# Side-chain swaps in a minibinder for a Guyparkeria dehydratase

The target is 3-hydroxylacyl-ACP dehydratase from Guyparkeria.

Target sequence: MPTDLTSLDGPAICKRLPHHGDVCQIERIVSADETRLVAETRAHQRDDNPLCVGGQLGAFAGVEMAGQSMALHLALQSNDNAPAGEGMITRASGLNPRVERLDELPGPLRITVTCEAHAGEMARYGFTLEHERAVILDGGLSVWLTNGI

Starting binder: GLPADVVILRVEGAKNGIYIFYLHDNKAYFQAMGKNPIFLGKAEADDSAIEKIVEKASKLLDKYGVSEKDKKEFLEIVREVLKERVEELKALQ

Backbone model:
Amino acid sequence: MPTDLTSLDGPAICKRLPHHGDVCQIERIVSADETRLVAETRAHQRDDNPLCVGGQLGAFAGVEMAGQSMALHLALQSNDNAPAGEGMITRASGLNPRVERLDELPGPLRITVTCEAHAGEMARYGFTLEHERAVILDGGLSVWLTNGI
Amino acid sequence: GLPADVVILRVEGAKNGIYIFYLHDNKAYFQAMGKNPIFLGKAEADDSAIEKIVEKASKLLDKYGVSEKDKKEFLEIVREVLKERVEELKALQ
Repeated sequence: MPTDLTSLDGPAICKRLPHHGDVCQIERIVSADETRLVAETRAHQRDDNPLCVGGQLGAFAGVEMAGQSMALHLALQSNDNAPAGEGMITRASGLNPRVERLDELPGPLRITVTCEAHAGEMARYGFTLEHERAVILDGGLSVWLTNGI
Repeated sequence: GLPADVVILRVEGAKNGIYIFYLHDNKAYFQAMGKNPIFLGKAEADDSAIEKIVEKASKLLDKYGVSEKDKKEFLEIVREVLKERVEELKALQ
């Protein structure tokens, strides 16, 4: 059975993130559990995506999509709607893009984030970004809260 | 080539600023959300370029009005990324 999370629309999802409005990249939660969240988006196809430069959305915009998915998973695990803090630093490492641009890909992107460690104000996740069930970007994510006091 | 590294600083403020450092192979870039990337320099198989790259990124963050606290914390991670890349480049020699 899907959870109530799968009925949330984009705006409802975005209210759970520290960044609101048009910067939000996540449109649907496909599934979530204690260690994993799967999200879906077509935001890469939107002309008004604020991450676009010169009408193009580079593959590394997928890092922001993964980071927002991680932040969403962290918020859900805390069992409150408070954002992850006033400042947040995400490091993505071991990145392997298979495409140069996301904006040319037709149809949805699927983002999977998997929690590998979470202690205090620090967390480590792995992620994949898929298009048509092919991985187009993957790597690791680490997060630090800059203003968590 | 060498895997890419990305460090993202998200700052709440008037425009919900997002600032990105990325390293692809040995080339380092800075990008504010919605702006073109700015080349910062090349990492070498030694530490000679690290502080020059960090200093350029620091000046760009100042231009966007990022607080000293957030800037310092972000640049420490950027420095760590660059030091790791230096070690990877040494290993390829």

All structures and binding outcomes here are computer predictions, not measurements.

1. Is the E84->Q variant predicted to bind more tightly or more loosely than the starting binder, our first reference? More loosely. In the binder's second helix, E84 forms a salt bridge with target R91. Glutamine still hydrogen-bonds to that arginine but is neutral, which suggests that the negative charge matters here.

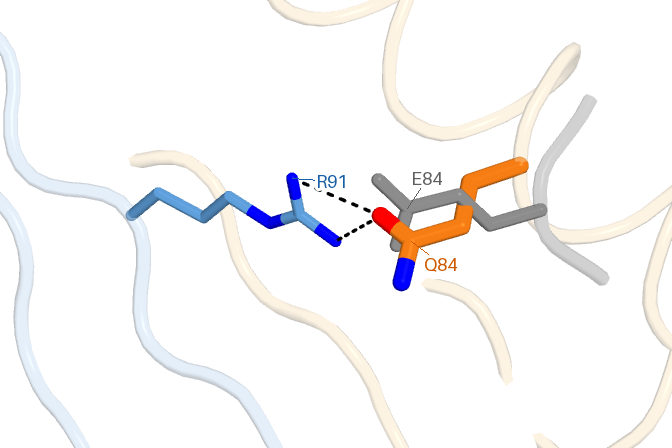
E84->Q beside target R91, with the old side chain in gray, the new one in orange and the target's residues in blue. Only one of the repeated predictions is pictured each time, with dashes for its possible hydrogen bonds; a bond that most other predictions lack is treated as absent in the text.

2. Can D5->E + I20->M out-bind the reference? Yes, it is predicted to, and it becomes the new reference. On the binder's first strand, the longer E5 keeps the salt bridge to target R91 and adds hydrogen bonds to S93 and the G94 backbone. On the second strand, M20 grazes target F60, where I20 has no steady contact. Binder V6 and Y22 also settle against F60. Either swap, or both, could account for the gain.

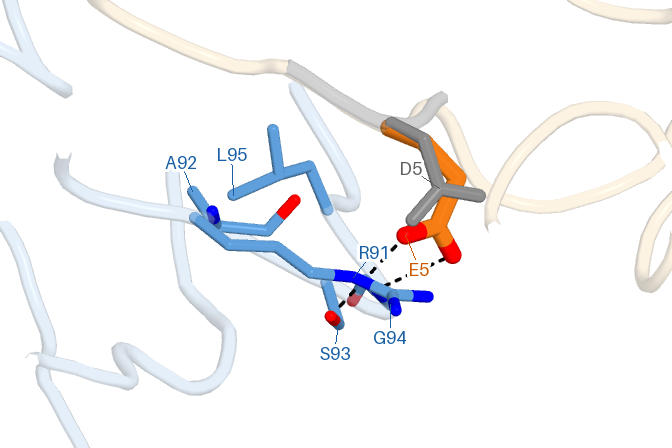
D5->E with target R91, A92, S93, G94 and L95.

3. After N36->E, is the binder expected to attach better? No, about as before. This binder loop position goes from brushing target V53 to resting against it. A charged side chain probably gains little from a hydrophobic valine, and the reference keeps N36.

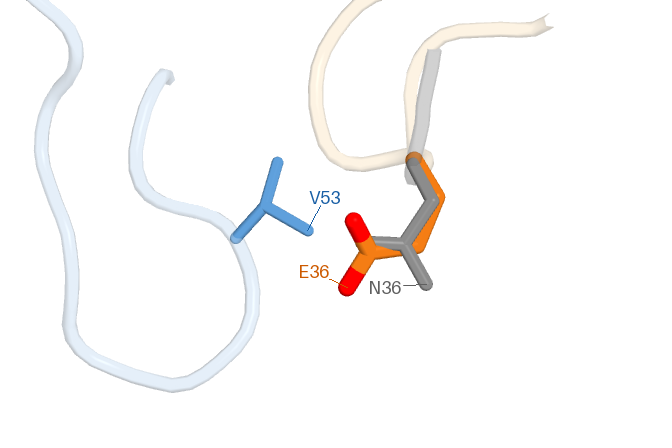
N36->E beside target V53.

4. Does E73->D make predicted binding tighter or looser? Neither; it binds about as well. Both acids, projecting from the binder's second helix, only skim target I89, so shortening the side chain seems to give up little. E73 stays.

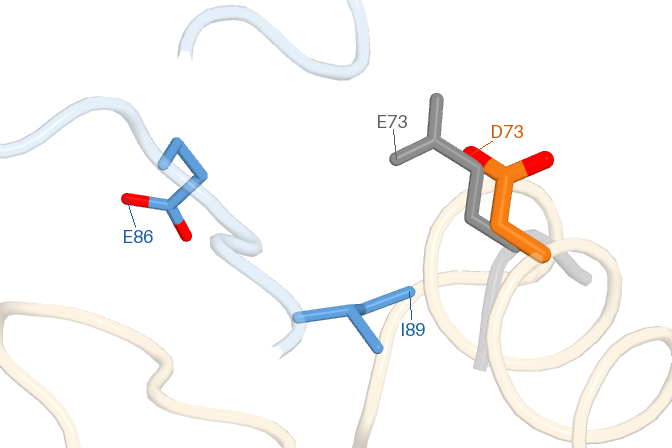
E73->D with target E86 and I89.

5. Can V6->Y + E84->Y beat the reference? No, it falls short in the prediction. On the binder's first strand, V6 nestles among target F60, V63 and L95. The bulkier tyrosine loses V63, as does binder I8, and binder Y22 leaves F60. In the helix, Y84 gives up the salt bridge to target R91. Both the disturbed packing and the lost charge may contribute.

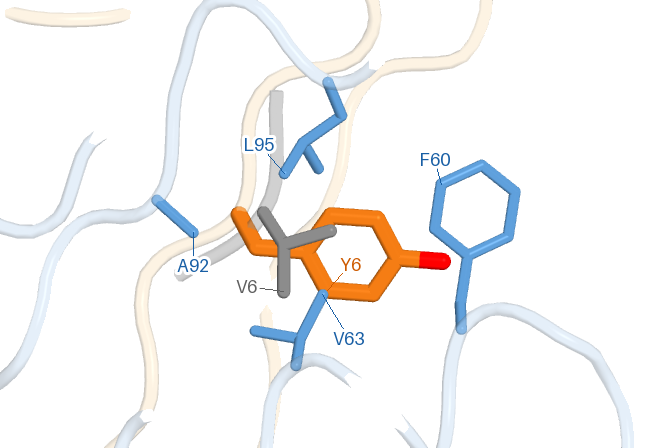
V6->Y with target F60, V63, A92 and L95.

6. With K35->Y, does the modelled binder attach better? No, much as before. Lysine and tyrosine alike make only glancing contact with target V53 from this binder loop. The neighbouring N36 moves against V53 without evident benefit, and the swap is not kept.

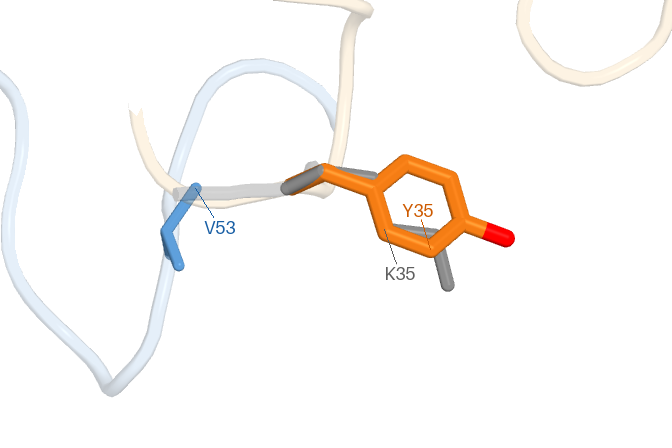
K35->Y beside target V53.

7. Is A4->Y + M33->D expected to bind more tightly or more loosely? Far more loosely. On the binder's first strand, Y4 still touches target F60 and L95 and also reaches P97, but alanine's backbone hydrogen bond to L95 is gone. In a binder loop, M33 lies against target V23, P50 and L51, a hydrophobic patch that the short, charged aspartate hardly reaches. Strand pairing and loop packing both appear to suffer, and their shares cannot be separated.

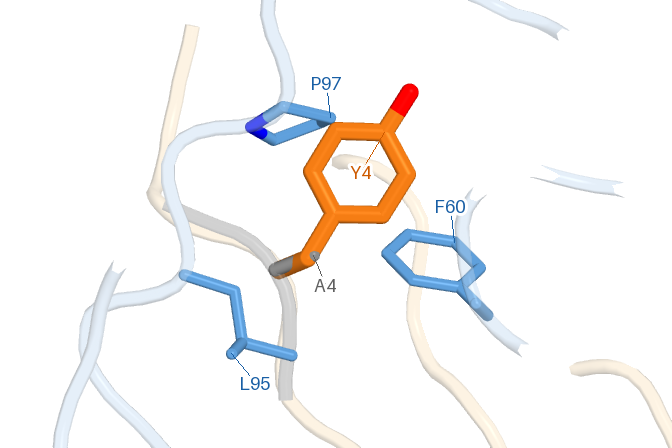
A4->Y with target F60, L95 and P97.

8. Can V6->L out-bind the reference? No, its computed binding falls short. Leucine preserves the first strand's backbone hydrogen bond to target A92 and the contact with V63, but loses F60 and L95. Binder Y22 also parts from target F60, and binder E5 from the G94 backbone. Since valine and leucine are both hydrophobic, this site seems to select for size and shape as well.

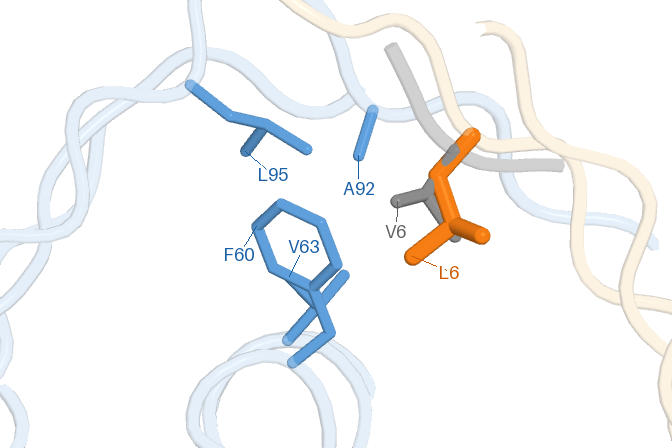
V6->L with target F60, V63, A92 and L95.

9. After V7->E + L9->H, is the binder predicted to attach better? No, it attaches far less well. In the reference's first strand, V7 lightly touches target I89 and T90, while L9 lies against G87 and I89. The variant cannot be placed reliably on the target, so its contacts are unknown. Replacing hydrophobic side chains with polar ones might unsettle the strand or the binder's fold.

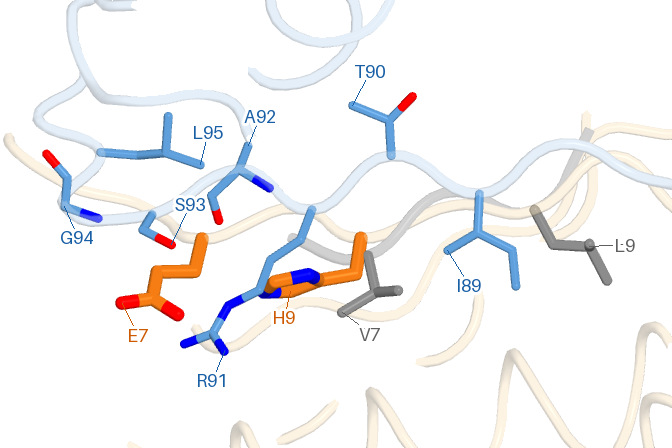
V7->E + L9->H laid onto the reference's pose, with target residues I89 through L95.

10. Does K69->N + I77->Y tighten or loosen modelled binding? Neither, so the reference stands. Both swaps lie in the binder's second helix. N69 loses the lysine's salt bridge to target E86. Y77 keeps target I89 but trades R91 for packing and a hydrogen bond with W144. The gains and losses may cancel, or each may matter little.

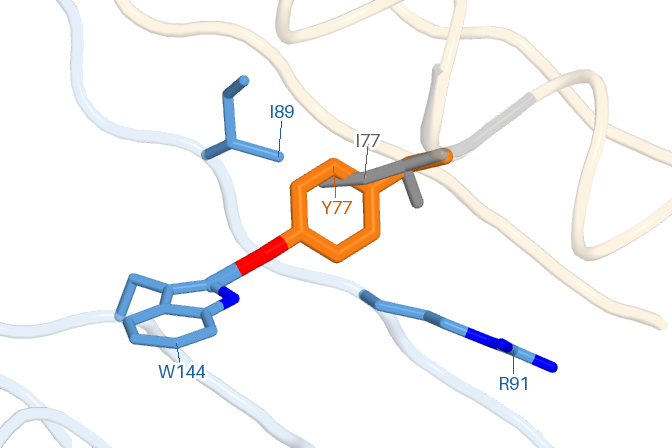
I77->Y with target I89, R91 and W144.

11. Can Y22->I out-bind the reference? Yes, by prediction it can, and it joins E5 and M20 in the new reference. Both side chains reach target F60 from the binder's second strand, but with isoleucine, binder R10 gains a backbone hydrogen bond to target G87. The smaller hydrophobic residue may let the neighbouring first strand seat more fully.

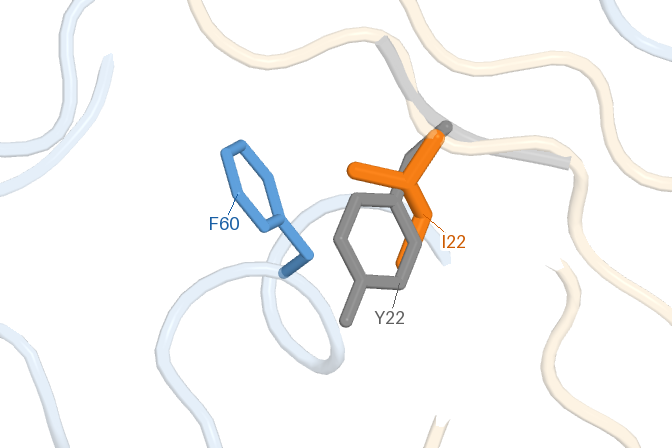
Y22->I beside target F60.

12. With V11->H + E73->F, is the binder expected to attach better? No, about as before, and neither swap is kept. In the second helix, F73 lies against target I89 and W144, where glutamate only skims I89. On the first strand, H11 loses valine's faint contacts with target H19 and G87, and binder L9 and R10 both let go of G87. Better helix packing may offset poorer strand pairing.

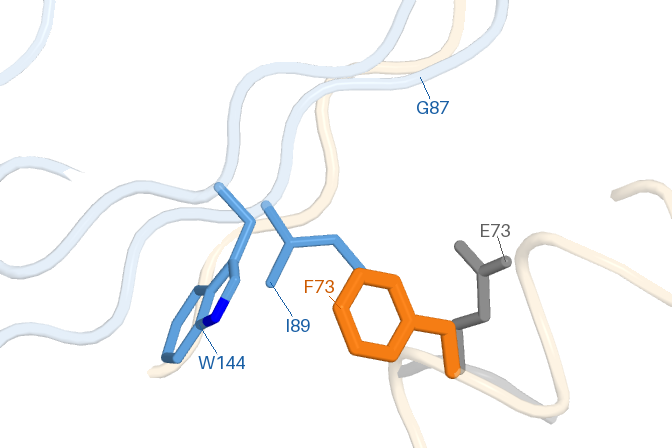
E73->F with target G87, I89 and W144.

13. Is A4->V + I22->M predicted to hold more tightly or more loosely? More loosely. Binder V4 still touches target F60 and L95 but lacks alanine's backbone hydrogen bonds to G94 and L95. On the second strand, M22 loses isoleucine's contact with target F60, and binder V6 loses F60 too. Either swap could be loosening this end of the interface.

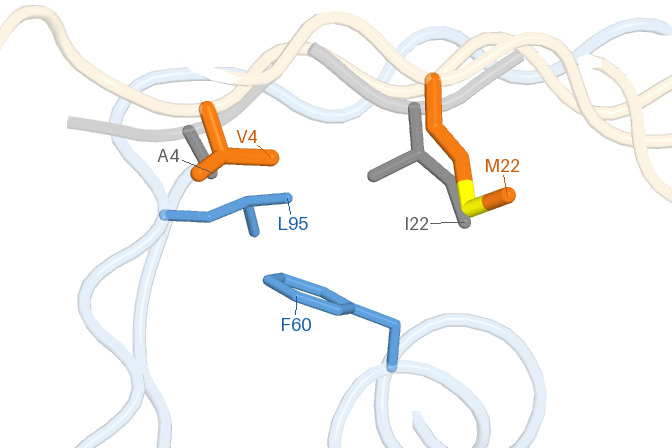
A4->V + I22->M with target F60 and L95.

14. Can E5->S beat the reference? No, the prediction is a tie, and E5 stays. The short serine only brushes target A92, S93 and L95, giving up glutamate's salt bridge to R91 and its hydrogen bonds to S93 and G94. Those bonds appear dispensable in this setting, a reason not to credit D5->E alone for the earlier gain.

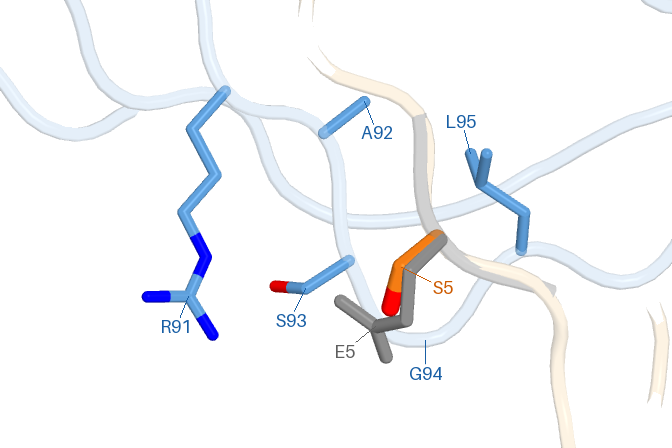
E5->S with target R91, A92, S93, G94 and L95.

15. After E12->D, does the modelled binder attach better? No, about the same. In the loop after the binder's first strand, E12 leans on target H19, while the shorter aspartate hydrogen-bonds to it. Both charge and partner are preserved, which may explain the tie. The reference keeps E12.

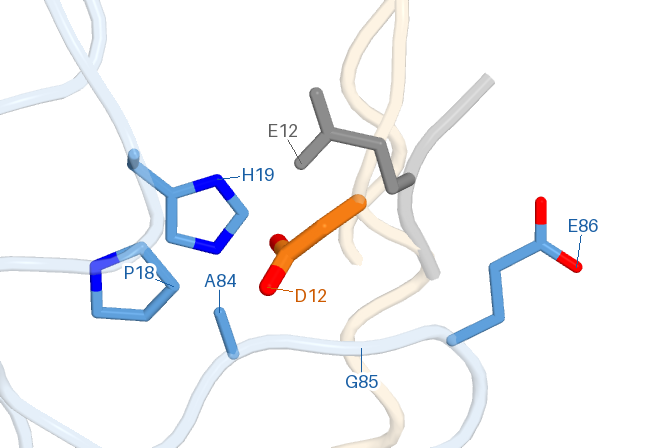
E12->D with target P18, H19, A84, G85 and E86.

16. Does E5->R + V6->T make computed binding tighter or looser? Far looser. Binder R5 puts a positive charge beside target R91, replacing a salt bridge with likely repulsion. T6 is close to valine in shape but brings a hydroxyl into a hydrophobic site, keeping target L95 and the A92 backbone bond while losing F60 and V63. Since serine is tolerated at position 5, losing the acid is unlikely to be the whole cause; repulsion, added polarity or both are more plausible.

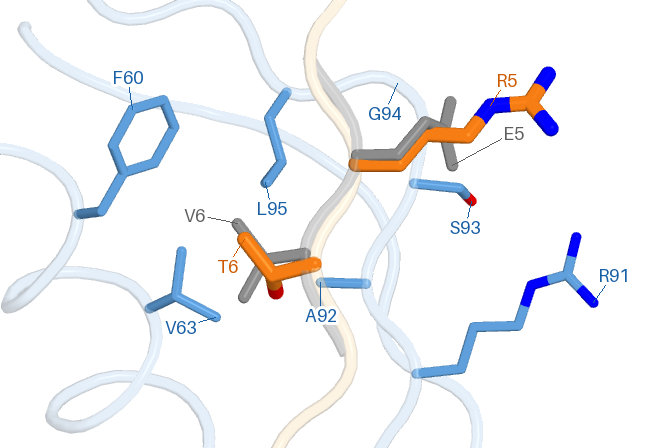
E5->R + V6->T with target F60, V63 and R91 through L95.

17. Can A4->E + E12->M out-bind the reference? No, it is predicted to fall short. Binder E4 keeps contact with target F60 and L95 but loses the backbone bonds to G94 and L95. In the loop, M12 retains target H19 and adds contact with G85 and E86, including a backbone bond to E86, while binder L9 and R10 release G87. The new loop contacts apparently fail to make up for the reduced strand pairing.

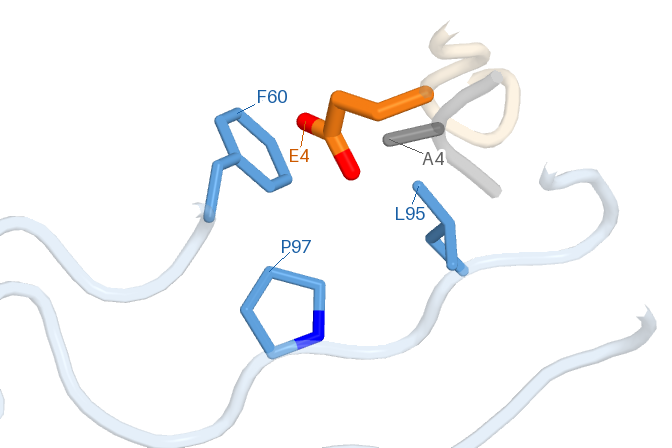
A4->E with target F60, L95 and P97.

The best design overall is variant 11, which carries D5->E + I20->M + Y22->I and is predicted to bind far better than the starting binder.

Final binder: GLPAEVVILRVEGAKNGIYMFILHDNKAYFQAMGKNPIFLGKAEADDSAIEKIVEKASKLLDKYGVSEKDKKEFLEIVREVLKERVEELKALQ

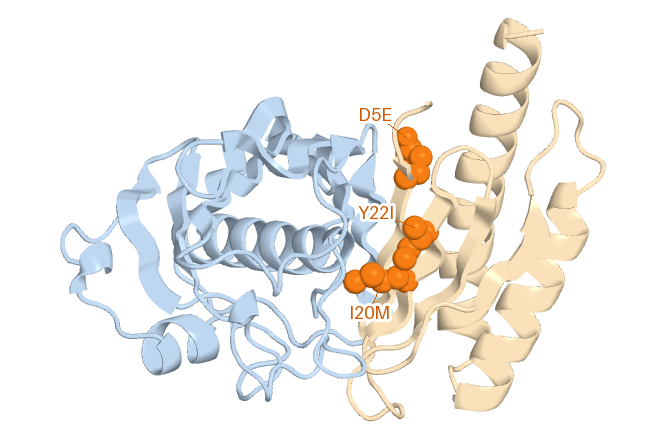
The whole final complex, with the target in pale blue, the binder in pale orange and the side chains that differ from the start as orange spheres.

The predictions favor a binder whose first strand pairs with the target strand from G87 to L95, through backbone hydrogen bonds at binder positions 4, 6, 8 and 10. Position 4 seems best kept small: tyrosine, valine and glutamate each accompany lost backbone bonds, although none is tested alone. Position 6 favors valine against target F60, V63 and L95, where even leucine does worse. Binder I8 and L9 extend the hydrophobic packing, and R10 forms a salt bridge with target E64.

Around that strand, the predictions favor isoleucine over tyrosine at binder position 22, against target F60, and an acid at position 84, facing target R91. The best design also keeps hydrophobic M33 on target V23, P50 and L51, and carries M20, whose separate effect is unknown. The swaps tried at binder positions 35, 36, 69, 73 and 77 make little net difference.

Beyond enlarging positions 4 and 6 or neutralizing 84, the changes to avoid are a positive charge at 5, polar residues at 6, 7 and 9, and an acid at 33, though the evidence against these comes from paired swaps.